The starting design is an antibody Fv that sits against helices and an adjoining loop of a phage tail assembly protein from Bacillota. The structures shown here, like every change in binding, are predicted rather than measured.

Target sequence: MNAHIADPNVLDARKPEDAPAADPNTEDQEDLILRFKKPYSFEGETYTEVDLSGLEDLSAADLCKVGKMVKKIDGVDPIAEMSLPYAIFMAARVTGKPLEFFQQLPAREAIKLKNLVAGFLYGGDGEE

Starting design: VH: QVQLVQSGAEVKKPGASVKVSCKASGYTFTSYYMHWVRQAPGQGLEWVGWIHRREDYTFYAQKFRGRVTMTRDTSISTAYMELSRLRSDDTAVYYCARNSRPSASPGDGFDPWGRGTLVTVSS VL: QAVLTQPPSVSGAPGQRVTISCTGSSSDDGLDDDVHWYQQLPGTAPKLLIYEDNKRPSGVPDRFSGSKSGTSASLAITGLQAEDEADYYCQSWFITENVIVFGGGTQLTVL

Computed backbone of the complex, before any changes:
């Protein structure tokens, strides 16, 4: 949300939290955009990012549906919601992109996807 | 009032293209997927594709890939569907339809629907 | 191959109950996602009748109801009225194929 501003001649002797009135939203890293380190090609198109903000609109019923789909493929997993297959189904559900889009991600990008989804579900409460 | 107002009927020859418009009002246009659905005379409903609510990402039914292009102009809340290389079996009413709520998923129900645009392809 | 199968027609007398089935053919999805139902009166655009398997939009009478079990969904209409004569479509998203599918439609005749 806020980029690093070029330092106006203000020293920043501290970055105490009492700086500017407009607190950049305390949701650091809270935009739900998966940004690729290198452009990703899929079916003849090139992508630099995927917007996962639709995660915010999911219901408990949606989570249960995703869990059911993952269970059909991978069987029972006690913490499926933190798994890569779960994140892939979540991403497909909220983006409308085919499962193959996410299944073919480079491994590091796939792990970033998993962490983004798991972080949204378990840790995105503004703790920084 | 949430409304989808579509462009008027079109008569085209085989090999031509048609571009149908769908103007939305009464809601936040960029919060919802837009779908296109067609219905040939006396036939059922056939899904053509969608355009994503925030990105210009589109996804088309396989039958139409390579011939259909869906676009939108958010400054005037209008969606478009263009179908090229028309054939006689493309004669149909073409509907735009919105997902029923601001949605995480293209799989929500469709509400409202436009009234449809008849495209007739004849030689 | 994602297909939703509906009977081509059903009929009933006023006041009766009819049901319309919608059966998924894809072995992977099995109607795992929501099923929606639409009513299309002659000469009009479809109208959302049931969403998310069994929910009614505002303005739809409670004599219309939906259910889903396994790979099959059902629309029930009780207290059948002459104005219910229409075509009815089920629809779902088959996520593994990433396709929106409509059933073939069911013509309801009120005798």
């Amino acid at each position: 949300m806020n980029a690093h501003i070029a330092d106006p001649n203000v020293l920043d002797a501290r970055k105490p939290e009492d700086a500017p009135a407009a607190d950049p939203n305390t949701e650091d890293q809270e935009d739900l955009i998966l940004r690729f380190k290198k452009p990703y090609s899929f079916e003849g198109e090139t992508y630099t990012e995927v917007d996962l903000s639709g995660l915010e609109d999911l219901s408990a019923a949606d989570l249960c549906k995703v869990g059911k789909m993952v269970k059909k493929i991978d069987g029972v997993d006690p913490i499926a919601e933190m798994s890569l297959p779960y994140a892939i189904f979540m991403a497909a559900r909220v983006t409308g992109k085919p499962l193959e889009f996410f299944q073919q991600l480079p491994a590091r990008e796939a792990i970033k996807l998993k962490n983004l989804v798991a972080g949204f579900l378990y840790g995105g409460d503004g703790e920084e | 009032q949430v409304q989808l107002v579509q462009s008027g009927a079109e008569v085209k020859k085989p090999g031509a293209s048609v571009k149908v418009s769908c103007k939305a009002s009464g809601y936040t246009f960029t919060s919802y997927y837009m779908h296109w659905v067609r219905q040939a005379p006396g036939q059922g409903l056939e899904w053509v594709g969608w355009i994503h609510r925030r990105e210009d990402y589109t996804f088309y039914a396989q039958k139409f890939r390579g011939r259909v292009t869906m676009t939108r102009d958010t400054s005037i809340s209008t969606a478009y569907m263009e179908l090229s290389r028309l054939r006689s079996d493309d004669t149909a009413v073409y509907y735009c339809a919105r997902n029923s709520r601001p949605s995480a998923s293209p799989g929500d129900g469709f509400d409202p629907w436009g009234r449809g645009t008849l495209v007739t392809v004849s030689s | 191959q994602a297909v939703l199968t509906q009977p081509p027609s059903v009929s009933g007398a006023p006041g009766q109950r009819v049901t319309i089935s919608c059966t998924g053919s894809s072995s992977d999805d099995g109607l795992d996602d929501d099923v929606h139902w639409y009513q299309q009166l002659p000469g009009t655009a479809p109208k959302l009748l049931i969403y998310e398997d069994n929910k009614r939009p505002s303005g739809v009478p409670d004599r219309f109801s939906g259910s889903k079990s396994g790979t099959s969904a059902s629309l029930a209409i009780t207290g059948l009225q002459a104005e219910d004569e229409a075509d009815y479509y089920c629809q779902s998203w088959f996520i593994t194929e990433n396709v929106i599918v409509f059933g073939g439609g069911t013509q309801l005749t009120v005798l």

Numbering is sequential along each chain, with no antibody scheme. Binder residues are marked heavy or light, and all others belong to the target.

Heavy W50, Y57 and F59 cover the target's G96 to P98 loop, while heavy R53 pairs with target D57. In CDR-L1, light D32, D33 and D34 face a basic patch formed by target K65, K68, K72 and R93. Light W93 also rests on R93.

Step 1 makes light D33->S, replacing an aspartate that forms salt bridges with target K65 and R93. The mutant is predicted to bind far less avidly than the running best, here the starting design. It cannot be placed reliably on the target, so its contacts are unknown. The likely cost is the loss of a negative charge beside two basic side chains.

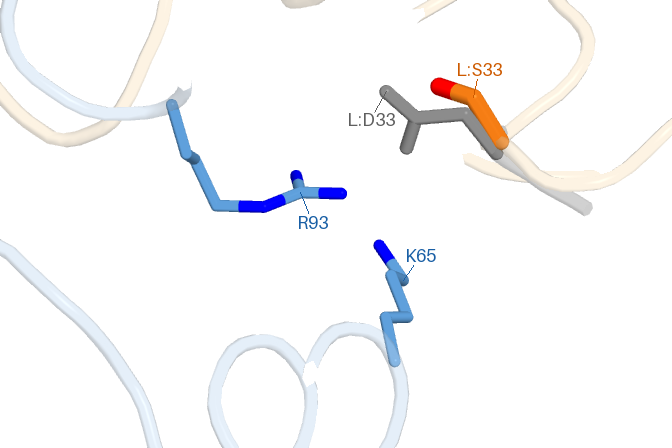
Light D33->S, laid onto the earlier pose near target K65 and R93, with the old side chain gray, the new one orange and target residues blue. Here and below, any dashes link polar atoms that lie close in one sampled model; a bond that most other predictions lack is treated as absent in the text.

Step 2 makes heavy A104->P in CDR-H3, where alanine lies against target G54, D57, L58 and V94. The mutation would seem to leave predicted affinity higher, and it is carried forward. Proline keeps these contacts except L58, and neighbouring heavy S105 gains a hydrogen bond to the backbone of target R93. The ring restricts the backbone and may hold the loop in a shape that fits.

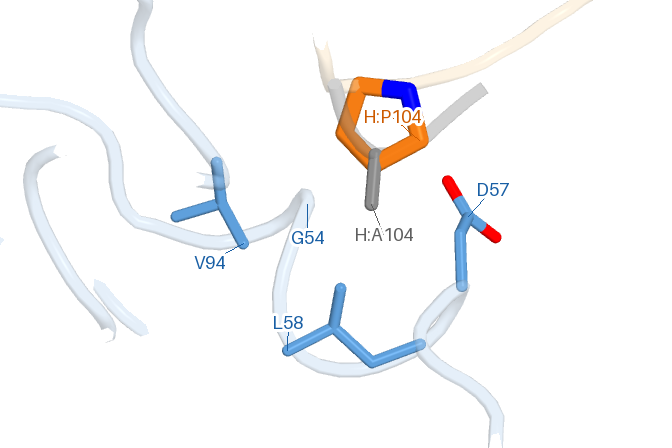
Heavy A104->P with target G54, D57, L58 and V94.

Step 3 makes heavy P106->L, where proline touches target G96. In the prediction, this variant underperforms the running best and is dropped. Leucine still touches G96, but heavy S105 loses its hold on R93 and heavy R53 loses its salt bridge to D57. New contacts, including a salt bridge from heavy R101 to target D62, apparently do not compensate. Proline here probably shapes the loop.

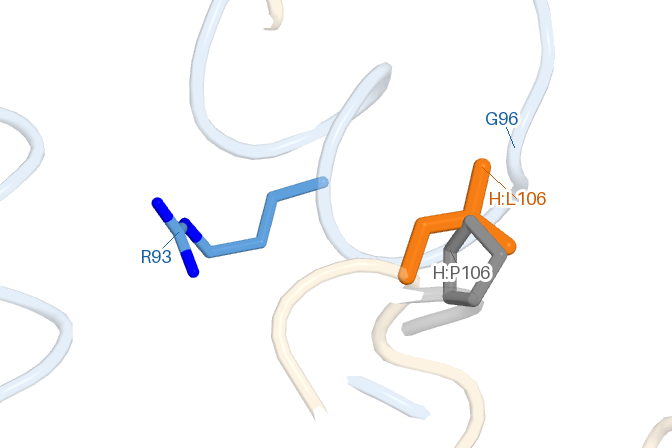
Heavy P106->L with target R93 and G96.

Step 4 combines heavy E55->T with light G30->T. The glutamate sits close to the similarly charged target D51, and the glycine has no steady contact. With both introduced, binding is expected to improve, and both are kept. Heavy T55 only grazes D51, while heavy H52 gains a hydrogen bond to the V94 backbone and heavy Y57 loses one to G96. Light T30 makes no steady contact in this model. Relief of charge repulsion is a plausible reason, though neither mutation is tested alone.

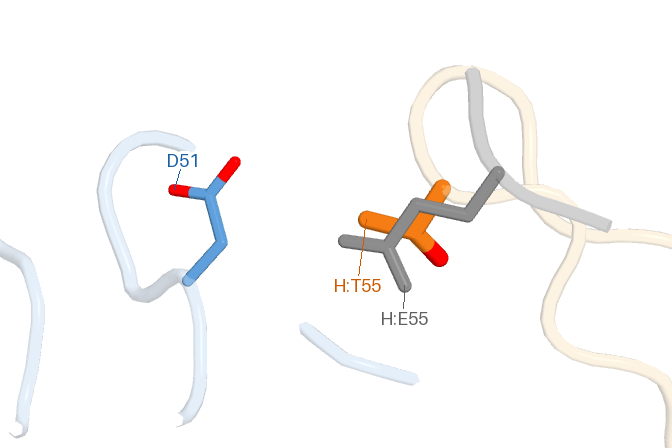
Heavy E55->T with target D51.

Step 5 pairs heavy Y57->D with heavy F59->V in CDR-H2. The tyrosine lies on target G96 and K97, and the phenylalanine on P98. Think of the pair as a large downgrade to predicted binding, so neither is kept. Heavy D57 forms a salt bridge with K97, and heavy V59 just brushes G96. One charge pair probably cannot replace two aromatic rings covering the loop.

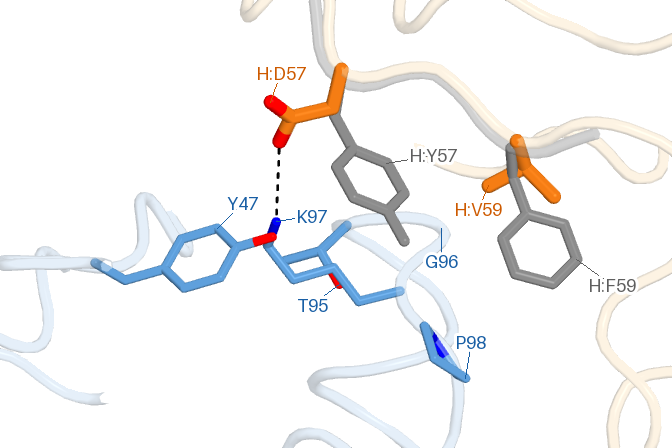
Heavy Y57->D and F59->V with target Y47, T95, G96, K97 and P98.

Step 6 repeats heavy Y57->D, now with light N98->Y in CDR-L3. The asparagine hydrogen-bonds to the backbone of target G96 and touches P98. Computed affinity is about unchanged, and the running best stands. Heavy D57 again pairs with K97, while light Y98 lies along A92 and the loop, hydrogen-bonding to the backbones of A92, G96 and K97. The new ring may offset the lost one, but their effects are not separated.

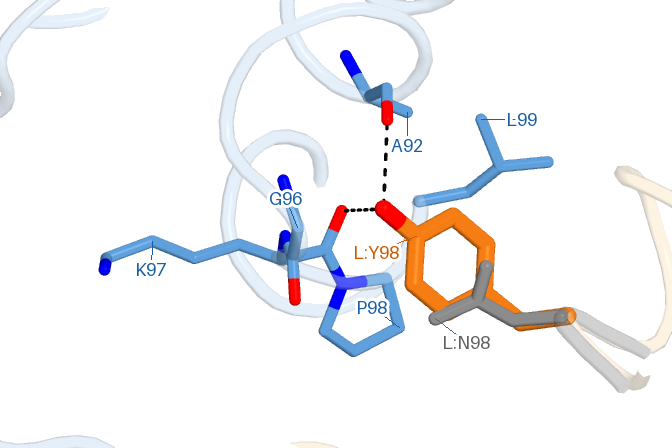
Light N98->Y with target A92, G96, K97, P98 and L99.

Step 7 makes light D33->E, lengthening the acid that bridges target K65 and R93. This mutant is predicted to bind more avidly than the running best, and replaces it. Glutamate keeps only the salt bridge to R93, so the contacts do not explain the gain. Its extra reach may allow a better geometry for that pairing.

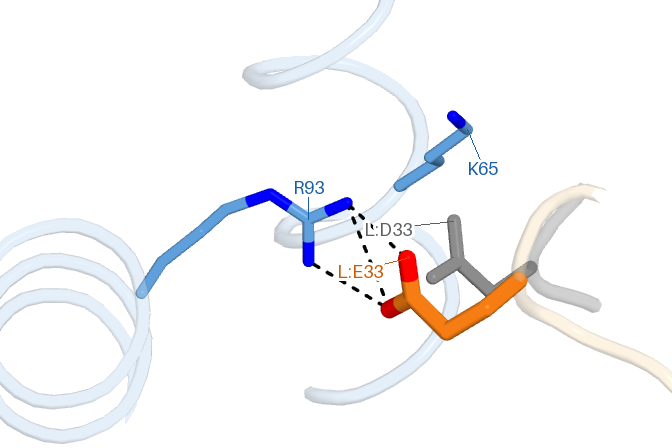
Light D33->E with target K65 and R93.

Step 8 makes heavy R54->K and heavy N99->Q. The arginine has a salt bridge to target D51 and a hydrogen bond to S53, while the asparagine has no lasting contact. The pair seems to leave predicted affinity about where it was, and is not adopted. Lysine preserves both interactions and glutamine adds none, as fits two conservative mutations.

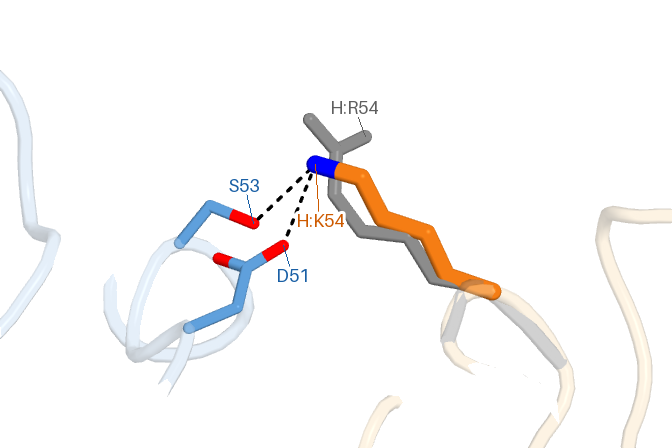
Heavy R54->K with target D51 and S53.

Step 9 combines heavy Y57->S with heavy P104->H. The tyrosine covers target G96 and K97, and the proline now touches G54, D57, L58 and V94. As modelled, the variant falls far short of the running best and is discarded. Serine scarcely reaches K97, histidine loses V94, and the binder shifts. Heavy H52 and S105 both lose their hydrogen bonds to the target backbone. Lost loop cover, a bulkier and less constrained residue in CDR-H3, or both could be responsible.

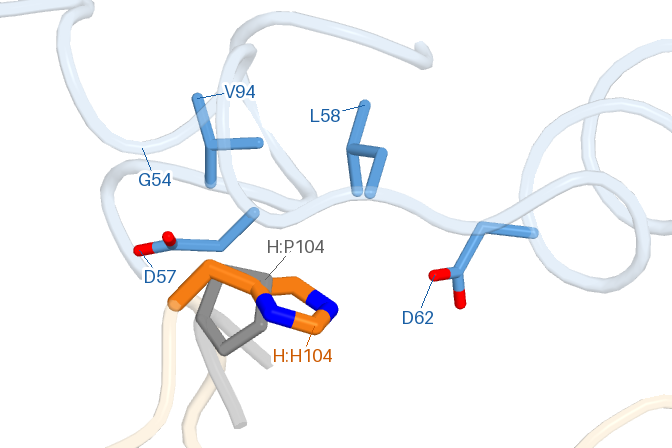
Heavy P104->H with target G54, D57, L58, D62 and V94.

Step 10 makes heavy P106->G, at a proline that now only brushes target R93. If glycine is introduced, binding is expected to weaken sharply, so proline stays. Glycine makes no steady contact and the pose moves. Since both a larger and a smaller residue fare worse, the proline probably matters through backbone shape more than direct contact.

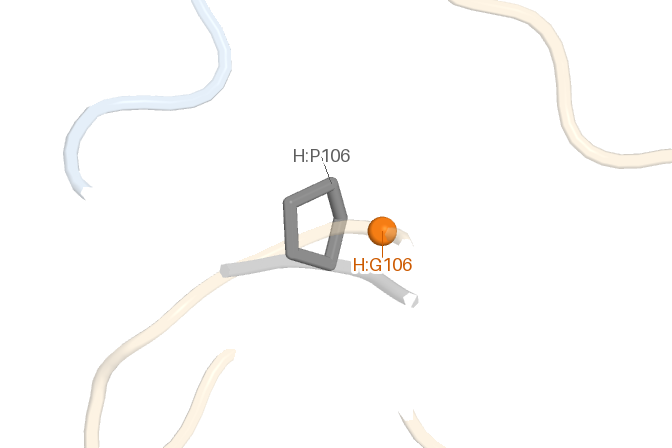
Heavy P106->G, with the old binder laid onto the new pose and no target residue close enough to draw.

Step 11 makes heavy R54->K alone, at the arginine that contacts target D51 and S53. Think of it as neutral for predicted binding, with no change to the running best. Lysine again makes the salt bridge and the hydrogen bond, which suggests that either basic side chain serves.

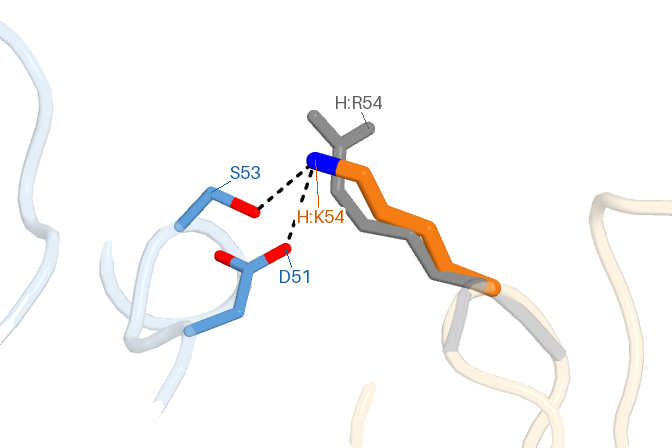
Heavy R54->K as a single mutation, with target D51 and S53.

Step 12 makes light D32->E, where aspartate touches target M69 and pairs with K72. Modelled affinity afterwards is essentially the same, and aspartate is retained. Glutamate keeps both interactions and also lies against K72. This position seems to accept an acid of either length.

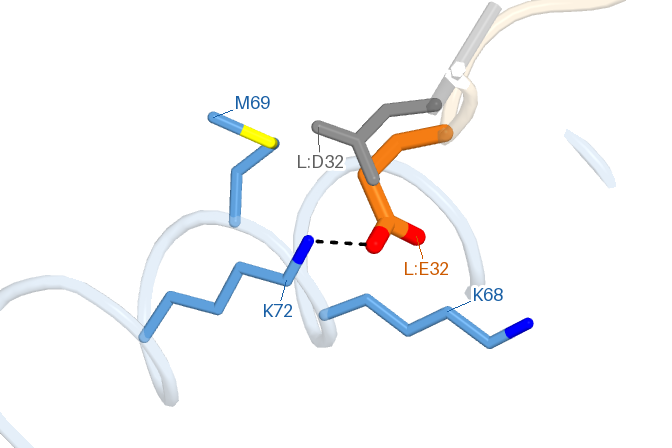
Light D32->E with target K68, M69 and K72.

Step 13 makes heavy R54->S, shortening the side chain that reaches target D51 and S53. The mutant is predicted to bind much as the running best does, and is not carried forward. Serine has no steady contact, while light D32 gains a salt bridge to target K68. Either the arginine's contacts are worth little, as is common for exposed charge pairs, or the new bridge offsets their loss.

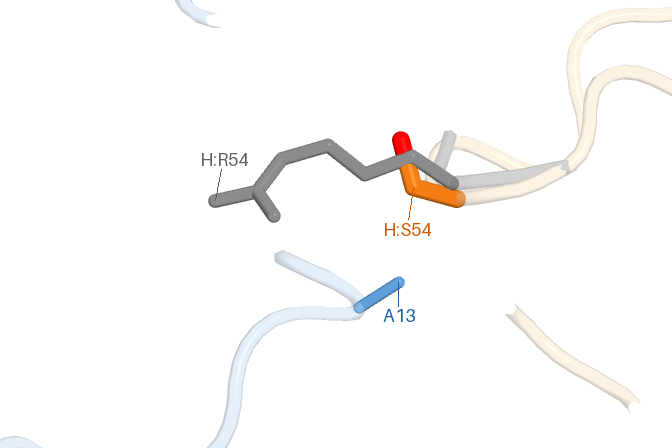
Heavy R54->S, with the old binder laid onto the new pose and target A13 drawn.

Step 14 makes light E33->A, at the glutamate paired with target R93. This appears to leave predicted affinity far lower, and glutamate stays. Alanine has no lasting contact, and target M69 exchanges light D32 for light I95 as a partner. Together with the serine variant, this points to a need for negative charge beside R93.

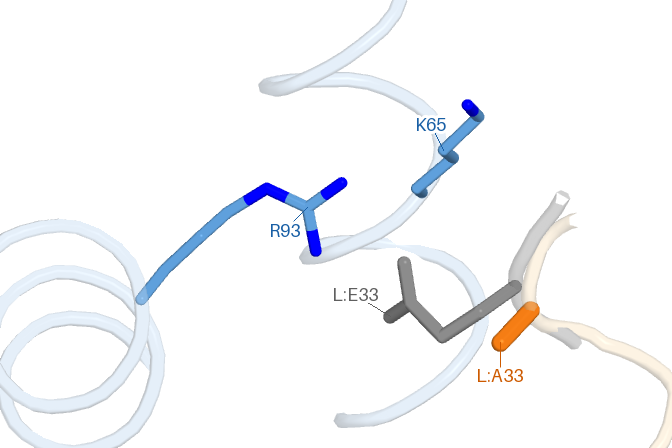
Light E33->A with target K65 and R93.

Step 15 pairs heavy D56->G with light T96->I. The aspartate has no steady contact, and the threonine lightly touches target M69, L99 and E100. In predicted binding the pair roughly matches the running best, which stands. Glycine stays clear of the target, isoleucine settles on M69 and F89, and heavy S105 loses its hydrogen bond to R93. The gain and the loss may cancel.

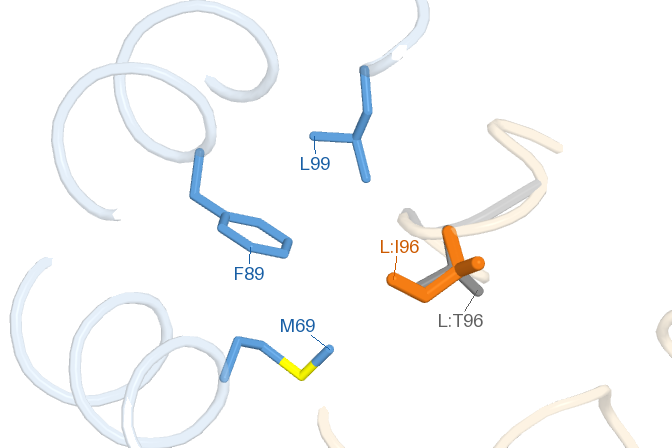
Light T96->I with target M69, F89 and L99.

The overall best is the design from step 7, carrying heavy E55->T, heavy A104->P, light G30->T and light D33->E. It is predicted to bind far better than the start, and its interface is modelled with confidence. In that model, light D28 and T30 also reach target K72.

Final design: VH: QVQLVQSGAEVKKPGASVKVSCKASGYTFTSYYMHWVRQAPGQGLEWVGWIHRRTDYTFYAQKFRGRVTMTRDTSISTAYMELSRLRSDDTAVYYCARNSRPSPSPGDGFDPWGRGTLVTVSS VL: QAVLTQPPSVSGAPGQRVTISCTGSSSDDTLDEDVHWYQQLPGTAPKLLIYEDNKRPSGVPDRFSGSKSGTSASLAITGLQAEDEADYYCQSWFITENVIVFGGGTQLTVL

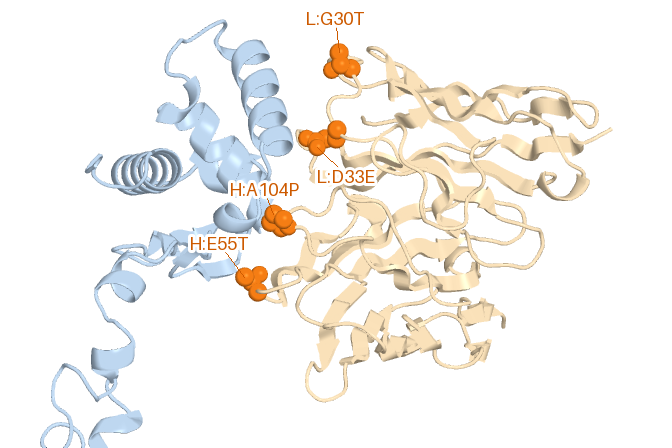
The whole final complex, with the target pale blue, the binder pale orange and side chains that differ from the start as orange spheres.

The predictions favor an acidic CDR-L1 against the target's basic patch, above all an acid at light 33 facing R93, with glutamate ahead of aspartate. In CDR-H3 they favor proline at heavy 104, against G54, D57, L58 and V94, and proline at heavy 106, probably for loop shape. They also favor aromatic cover of the G96 to P98 loop, supplied by heavy Y57 and F59, although these are only changed in combinations. Threonine at heavy 55, near target D51, is favored jointly with threonine at light 30. Heavy 54 tolerates lysine or serine, and light 32 takes either acid. The changes to avoid are a small neutral residue at light 33, loss of the CDR-H3 prolines, removal of both aromatic rings from the loop and, probably, an acid next to target D51.